Designing a minibinder for a La-type RNA-binding protein

A protein surface that mixes hydrocarbon with polar and charged groups poses a double problem: a binder must shield the oily parts from water while leaving no buried polar group without a partner. Our example is such a site on the HTH La-type RNA-binding domain-containing protein of Aphanomyces astaci.

The target sequence, which may be one domain of the protein: MCVLCVCSEFYFSDANLQRDLFLRNRMDAQGFVYLNVVLNFNRVKAITQFQKMAVDLPSLIRALEQAPRLTVQCKRLASGAIDPEFARLAKIRPATDWAAWVPSNPLPSNHPFELHANMAQLRRSCSASGFAQTA

The starting design, a helical minibinder of 71 residues: QQQQEEQSAAEFPPRDLIRMIIFAITQYAKKFKKAKGNAKKFKKILKRMIKSVSSLLKQLIKELKRKKKQQ

Computed backbone of the complex, before any changes:
């Protein structure tokens, strides 16, 4: 458990979701909200700025997975480890009864990595091949 | 989406602020153990802890004073 877990469990509690239209309007059809939406709240930024240097996104995601009132969705490598290139696209939702909060016009689940997958492949065209022959 | 213009207006209850302070102190206690024997690192970690915890404490004290005035 961490400070972000306390913040996130409050935001996604029934008590908050009853009145927090901004957060509900950020849900997709499966009730998920991007973690970055929560991280960009001013109150959360104020709290995490004091801890920002010691915490990276994969570590935050692993901590959030320990929060019993939340479900976390993130891209994983074949090994099961969190994919660090896509950690910023992680999403969270209430663990139970999430469907009741989904707005009538939920956000689409557009994942930019589907649009940028070919660009990531092109990075391997650099001149990094063949360094090793001098020694 | 214009996230800097809109965001959740939710305010944390005092119980959640207390929990956050406890978790923050626990994390800094771990950092102090890693700085064992290094006075410069210890002072740096201490300054960061005081800044982080005092910000949370100010908010908590403000909320508790508000409750006292209404009684």

All structures and binding outcomes here come from computation, not measurement.

At the start, the binder's helix 1 and the following loop lie against target F10, Y11, F22 and F41 to R43. Helix 2 covers target V3, V6 and C7, and helix 3 meets target I47 and F50. Each trial alters the best binder so far, called the baseline, and changes always refer to binder residues.

Trial 1 combines E11Q, M20N and L56S. Loop residue E11 forms a salt bridge with target R43, M20 in helix 2 covers target V3, V6, C7 and I47, and L56 in helix 3 also meets I47. The variant is predicted to bind far more loosely than the baseline, and it has no reliable pose. Putting small polar groups against a hydrophobic patch is a plausible cause, though the lost charge may contribute.

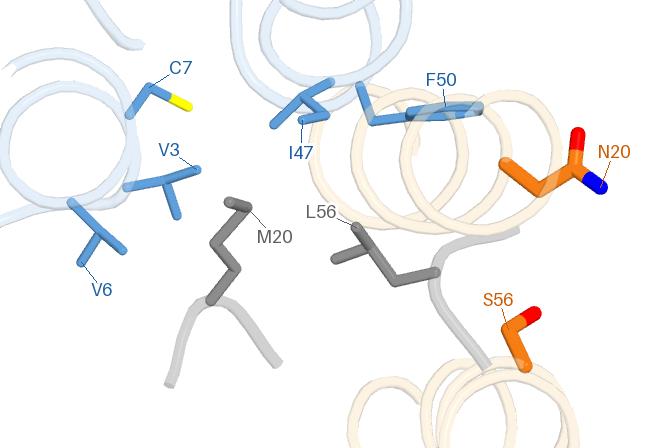
M20N and L56S laid onto the earlier pose, with old side chains in gray, new ones in orange, and target V3, V6, C7, I47 and F50 in blue. Each close-up shows one of several predicted models, with close polar atoms joined by dashes; a bond that most other predictions lack is treated as absent in the text.

Trial 2 makes Q7A in helix 1, where the glutamine rests on target F41 and N42 and hydrogen-bonds to N42, including its backbone. In the prediction, Q7A compromises binding. No dependable placement emerges. Alanine probably lacks the reach to hold this part of the starting design, which need not mean that only glutamine can serve.

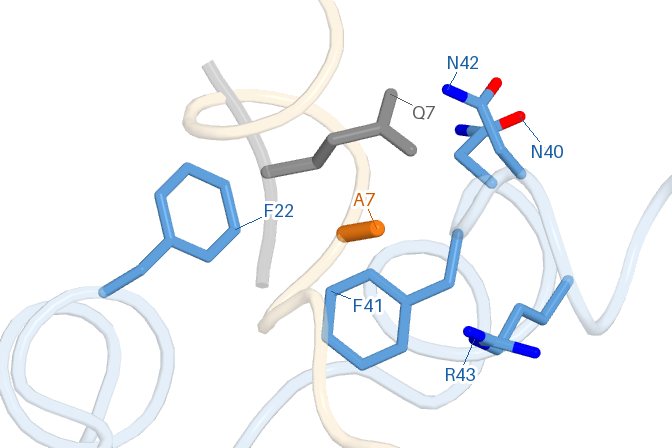
Q7A with target F22, N40, F41, N42 and R43.

Trial 3 makes E6P, replacing a helix 1 glutamate that leans on target F22. Computed affinity is essentially unchanged, so the baseline stays. The proline only grazes F22, but binder Q7 now lies against that ring, which may compensate.

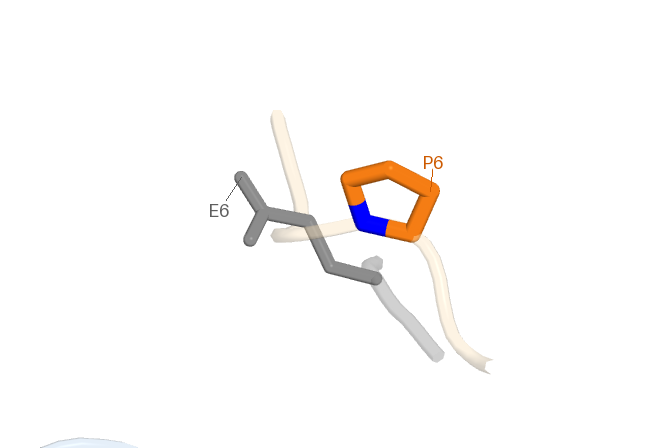
E6P, with the old binder laid onto the new pose.

Trial 4 makes S55A in helix 3, where the serine sits against target F50. What S55A does, in the model, is boost binding, and it is carried forward. The alanine contacts target A46 instead. Alanine favors helices and has no hydroxyl to strip of water, and either property could help beside a nonpolar surface.

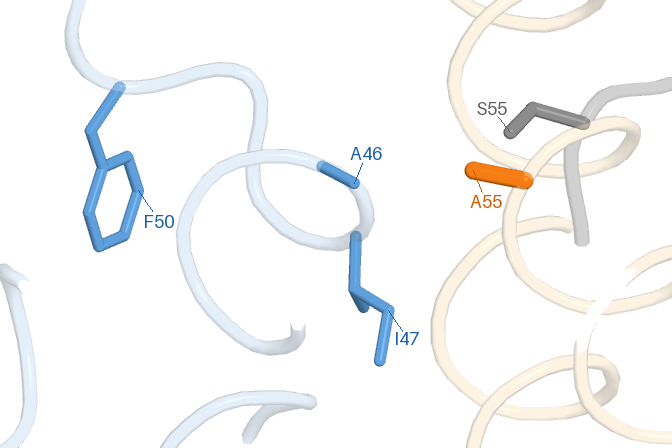
S55A with target A46, I47 and F50.

Trial 5 combines E5R, A10V and L56F. E5 in helix 1 has no lasting contact, loop residue A10 rests on target F10 and Y11, and L56 meets target I47. This binder is expected to bind far more weakly than the baseline. Its pose shifts: F56 spreads over target V3, V6, C7 and I47, while V10 loses its hold and R5 finds no steady partner. The added bulk may not fit the original arrangement, so more contacts at one residue need not mean a better interface.

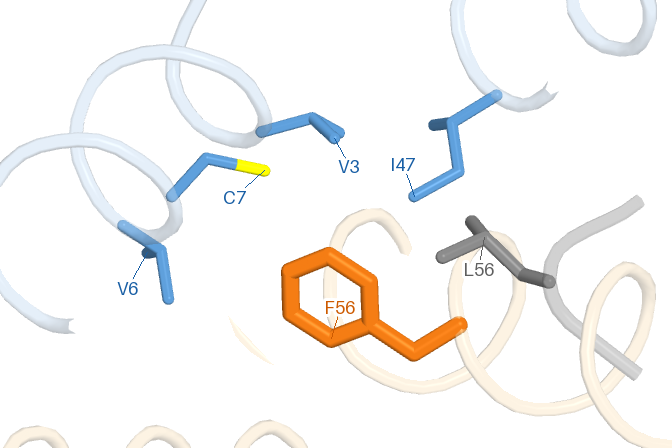
L56F with target V3, V6, C7 and I47.

Trial 6 combines Q7Y, A10L and E11L. Q7 touches target F41 and N42, A10 touches target F10 and Y11, and E11 pairs with target R43. Predicted binding is much looser than the baseline's, with no trustworthy pose. Bulky side chains may crowd this stretch, but no single change can be blamed.

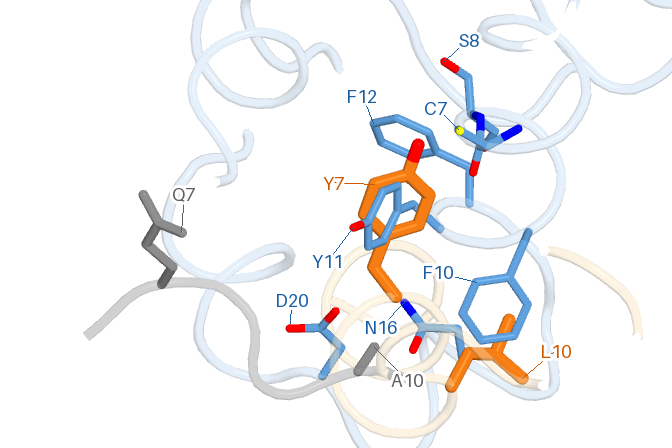
Q7Y and A10L laid onto the earlier pose, with target C7, S8, F10, Y11, F12, N16 and D20.

Trial 7 combines Q7L, A9G and E11P. Q7 and E11 have the contacts just described, and loop residue A9 brushes target R43. By the calculation, the set improves binding, and it enters the baseline. L7 lies on target F22 and bonds backbone to backbone with target N42. The backbones of binder S8 and G9 hydrogen-bond to target R43, that of A10 bonds to target Y11, and P11 rests against R43. Glycine's freedom and proline's rigidity may shape the loop for these bonds, outweighing the lost salt bridge, though the credit belongs to the set.

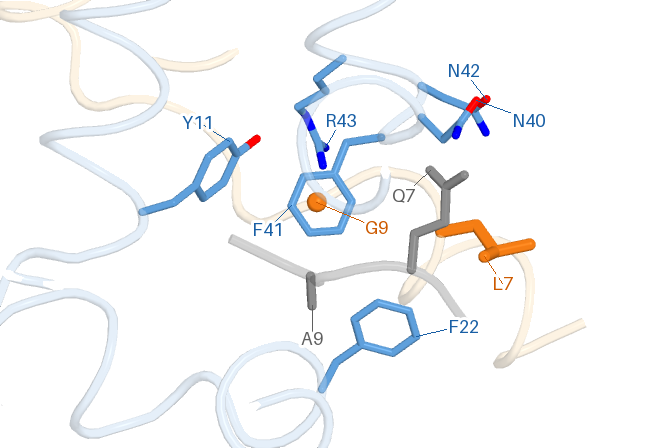
Q7L and A9G with target Y11, F22, N40, F41, N42 and R43.

Trial 8 combines L7G, F23V and Q27N. L7 engages target F22 and N42; in helix 2, F23 touches target V6 and Q27 has no steady partner. Modelled affinity is about the same, and the changes are dropped. G7 makes only glancing contacts, while V23 meets target M1, C2 and V3, and N27 bonds to the M1 backbone. Gains on helix 2 may offset losses on helix 1.

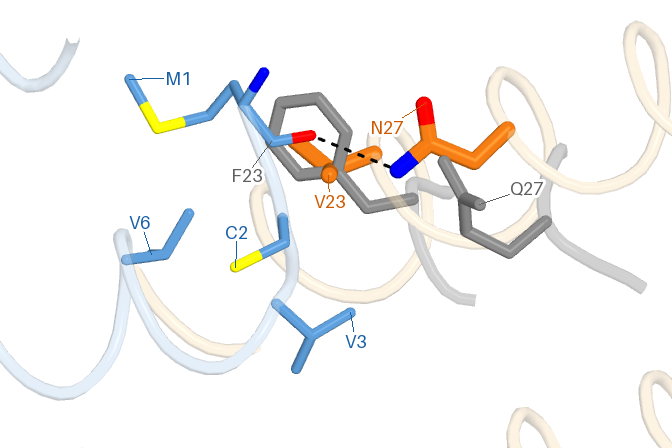
F23V and Q27N with target M1, C2, V3 and V6.

Trial 9 combines E6D, S8L and M20W. E6 touches target F22, S8 in helix 1 bonds to the backbone of target R43, and M20 covers target V3, V6 and C7. The predicted effect is to reduce binding sharply, leaving no credible pose. A rigid tryptophan may be too large for the space that flexible methionine fills, although it is not tested alone.

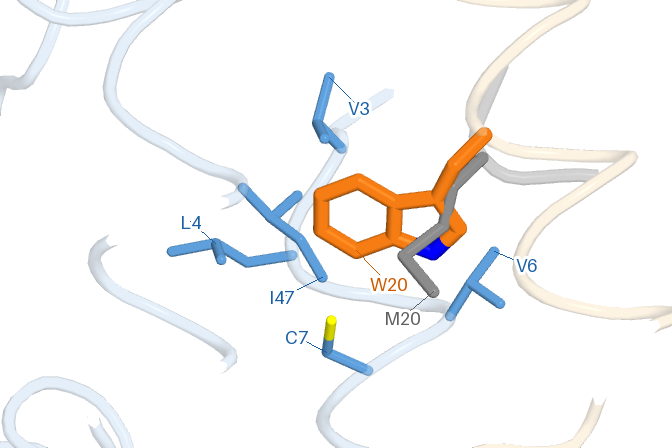
M20W with target V3, L4, V6, C7 and I47.

Trial 10 makes K51R, S52M and L56I along helix 3. K51 lies on target F50, S52 hydrogen-bonds to target Q51, and L56 touches target I47. This binder is predicted to bind more strongly than the baseline and replaces it. R51 and I56 keep the same partners, while M52 packs against both I47 and Q51. Fuller nonpolar coverage around I47 is a reasonable explanation, but the three contributions cannot be separated.

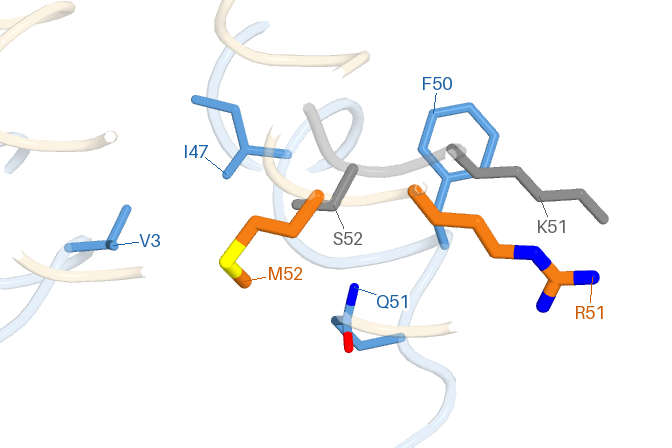
S52M and K51R with target V3, I47, F50 and Q51.

Trial 11 combines E6D, P11K and M20S. E6 rests on target F22, P11 on target R43, and M20 on target V3, V6 and C7. Binding is computed to be far looser, and the pose is unresolved. Serine could leave the hydrophobic patch uncovered, lysine could repel R43, and the shorter aspartate might fall short of F22.

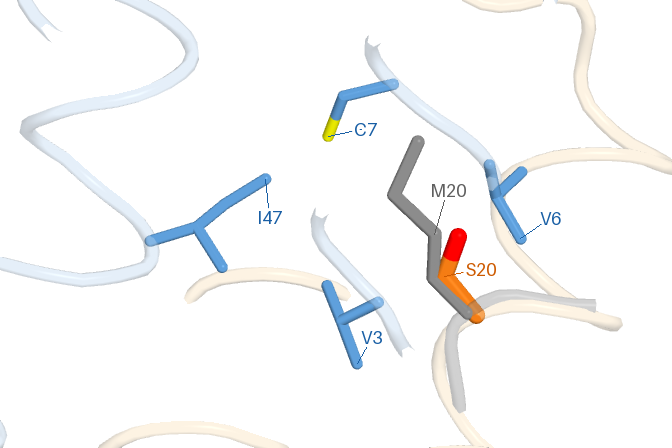
M20S laid onto the earlier pose, with target V3, V6, C7 and I47.

Trial 12 makes S8L alone, at a serine whose backbone pairs with that of target R43. The change appears neutral in the model and is not kept. Leucine preserves the bond and adds contact with target N42 and R43, suggesting that the main chain is what matters here. This also points toward M20W or E6D as the trouble in trial 9.

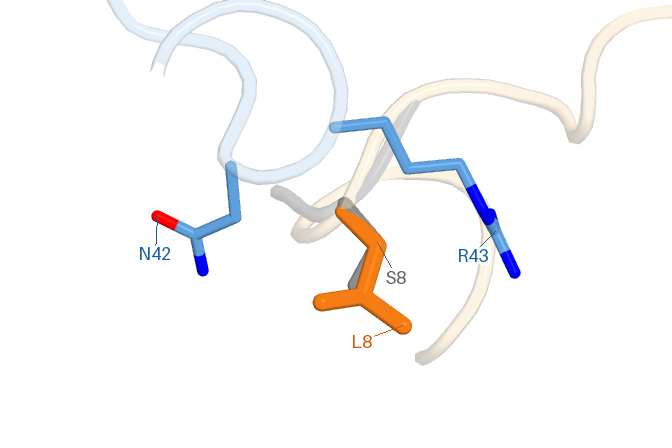
S8L with target N42 and R43.

Trial 13 combines S8Y, P11S and Q27N. S8 and P11 both engage target R43, and Q27 now skims target M1. The variant shows no real change in predicted affinity, so the baseline stands. Y8 keeps the backbone bond and lies on target N42 and R43, S11 still touches R43, and N27 bonds to the M1 backbone. Binder L7 leaves target F22, perhaps cancelling any benefit.

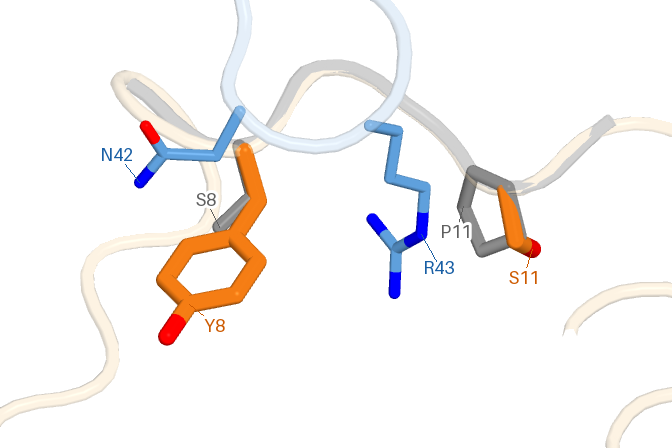
S8Y and P11S with target N42 and R43.

Trial 14 makes Q4D at a helix 1 position with no steady target contact. What Q4D does is leave predicted binding as it was, and it is set aside. The aspartate scarcely reaches target N42, so it is probably too peripheral to matter.

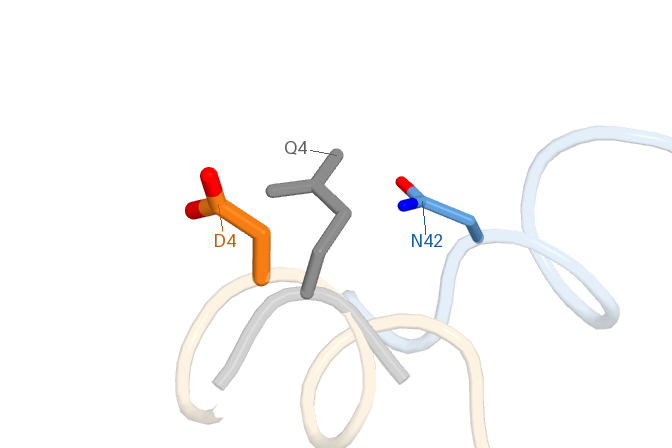
Q4D with target N42.

Trial 15 combines A10Q, R19M and R51Q. A10 touches target F10 and bonds through its backbone to target Y11, R19 in helix 2 lies on target V6, and R51 on target F50. This binder is expected to bind about as strongly as the baseline, which stays. Q10 keeps its contacts and adds target N16 and D20, M19 nearly loses V6, and the new glutamine at 51 retains F50. Small gains and losses may balance.

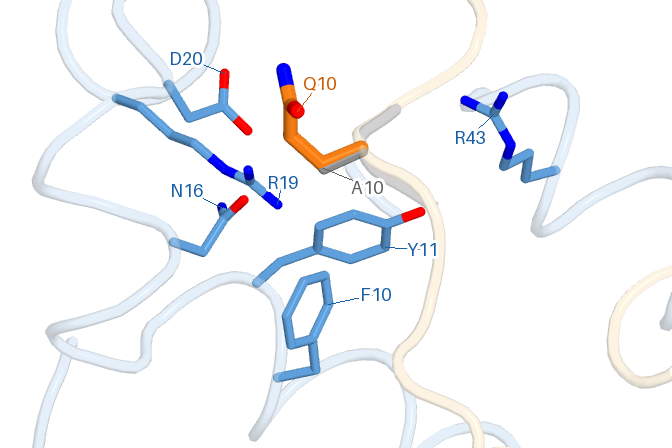
A10Q with target F10, Y11, N16, R19, D20 and R43.

Trial 16 combines P11K, F12Y and M49Y. P11 touches target R43, loop residue F12 nestles among target C7, F10, Y11 and R43, and M49 in helix 3 has no steady target contact. Predicted binding is far looser, with no convincing pose. Burying a hydroxyl at position 12 could be costly, but so could placing lysine beside R43 or disturbing the binder's fold at position 49.

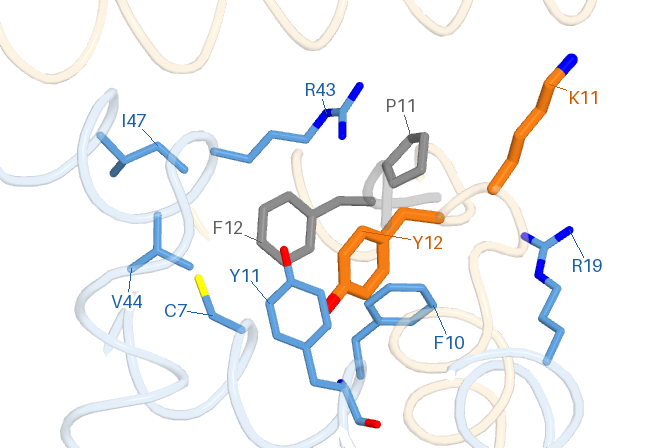
F12Y and P11K laid onto the earlier pose, with target C7, F10, Y11, R19, R43, V44 and I47.

Trial 17 combines E6H, D16E and Q59E. E6 touches target F22, and D16 in helix 2 touches target V6. Q59 in helix 3 lies on target R43 and I47 and hydrogen-bonds to the R43 backbone. The calculation indicates compromised binding. H6 keeps F22, E16 moves to target F10, and E59 trades the backbone bond for a salt bridge with R43. Meanwhile binder A10 loses target F10 and binder F12 loses R43, so disturbed loop packing may outweigh the new charge pair.

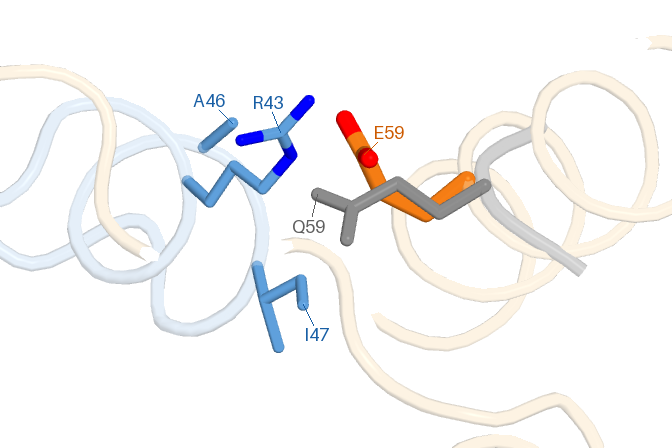
Q59E with target R43, A46 and I47.

The best design is therefore that of trial 10, carrying Q7L, A9G, E11P, K51R, S52M, S55A and L56I. It is predicted to bind far better than the start, with a confidently modelled interface.

Its sequence: QQQQEELSGAPFPPRDLIRMIIFAITQYAKKFKKAKGNAKKFKKILKRMIRMVSAILKQLIKELKRKKKQQ

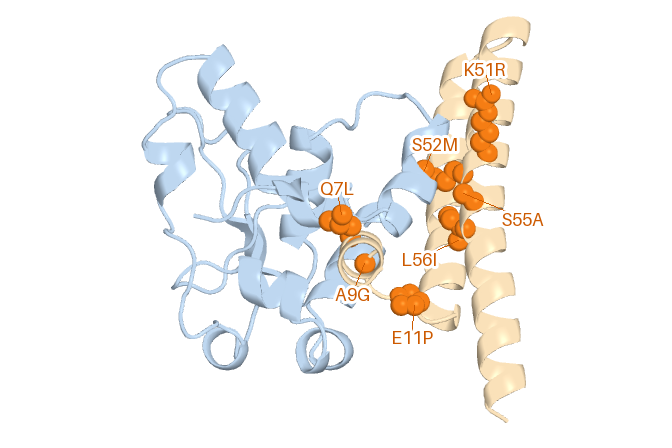
The whole final complex, with the target in pale blue, the binder in pale orange, and side chains that differ from the start as orange spheres.

The predictions favor a binder whose main chain at positions 7 to 10 hydrogen-bonds to target N42, R43 and Y11, as it does with L7, G9 and P11 together. They favor nonpolar side chains of fitting size at the center: phenylalanine at 12 against target C7, F10 and Y11, and methionine at 20 over target V3, V6 and C7, though neither position is varied alone. On helix 3 they favor alanine at 55, with M52 and I56 around target I47, R51 on target F50, and Q59 bonding to the target backbone. Binder positions 4, 8 and 27 appear tolerant of the changes tried.

The changes to avoid, judged mostly from combinations, are polar or very large residues at binder position 20, serine or phenylalanine at 56, valine or leucine at 10, lysine at 11 and tyrosine at 12. A salt bridge to target R43 appears dispensable, since the best predicted design holds that residue through hydrogen bonds and packing.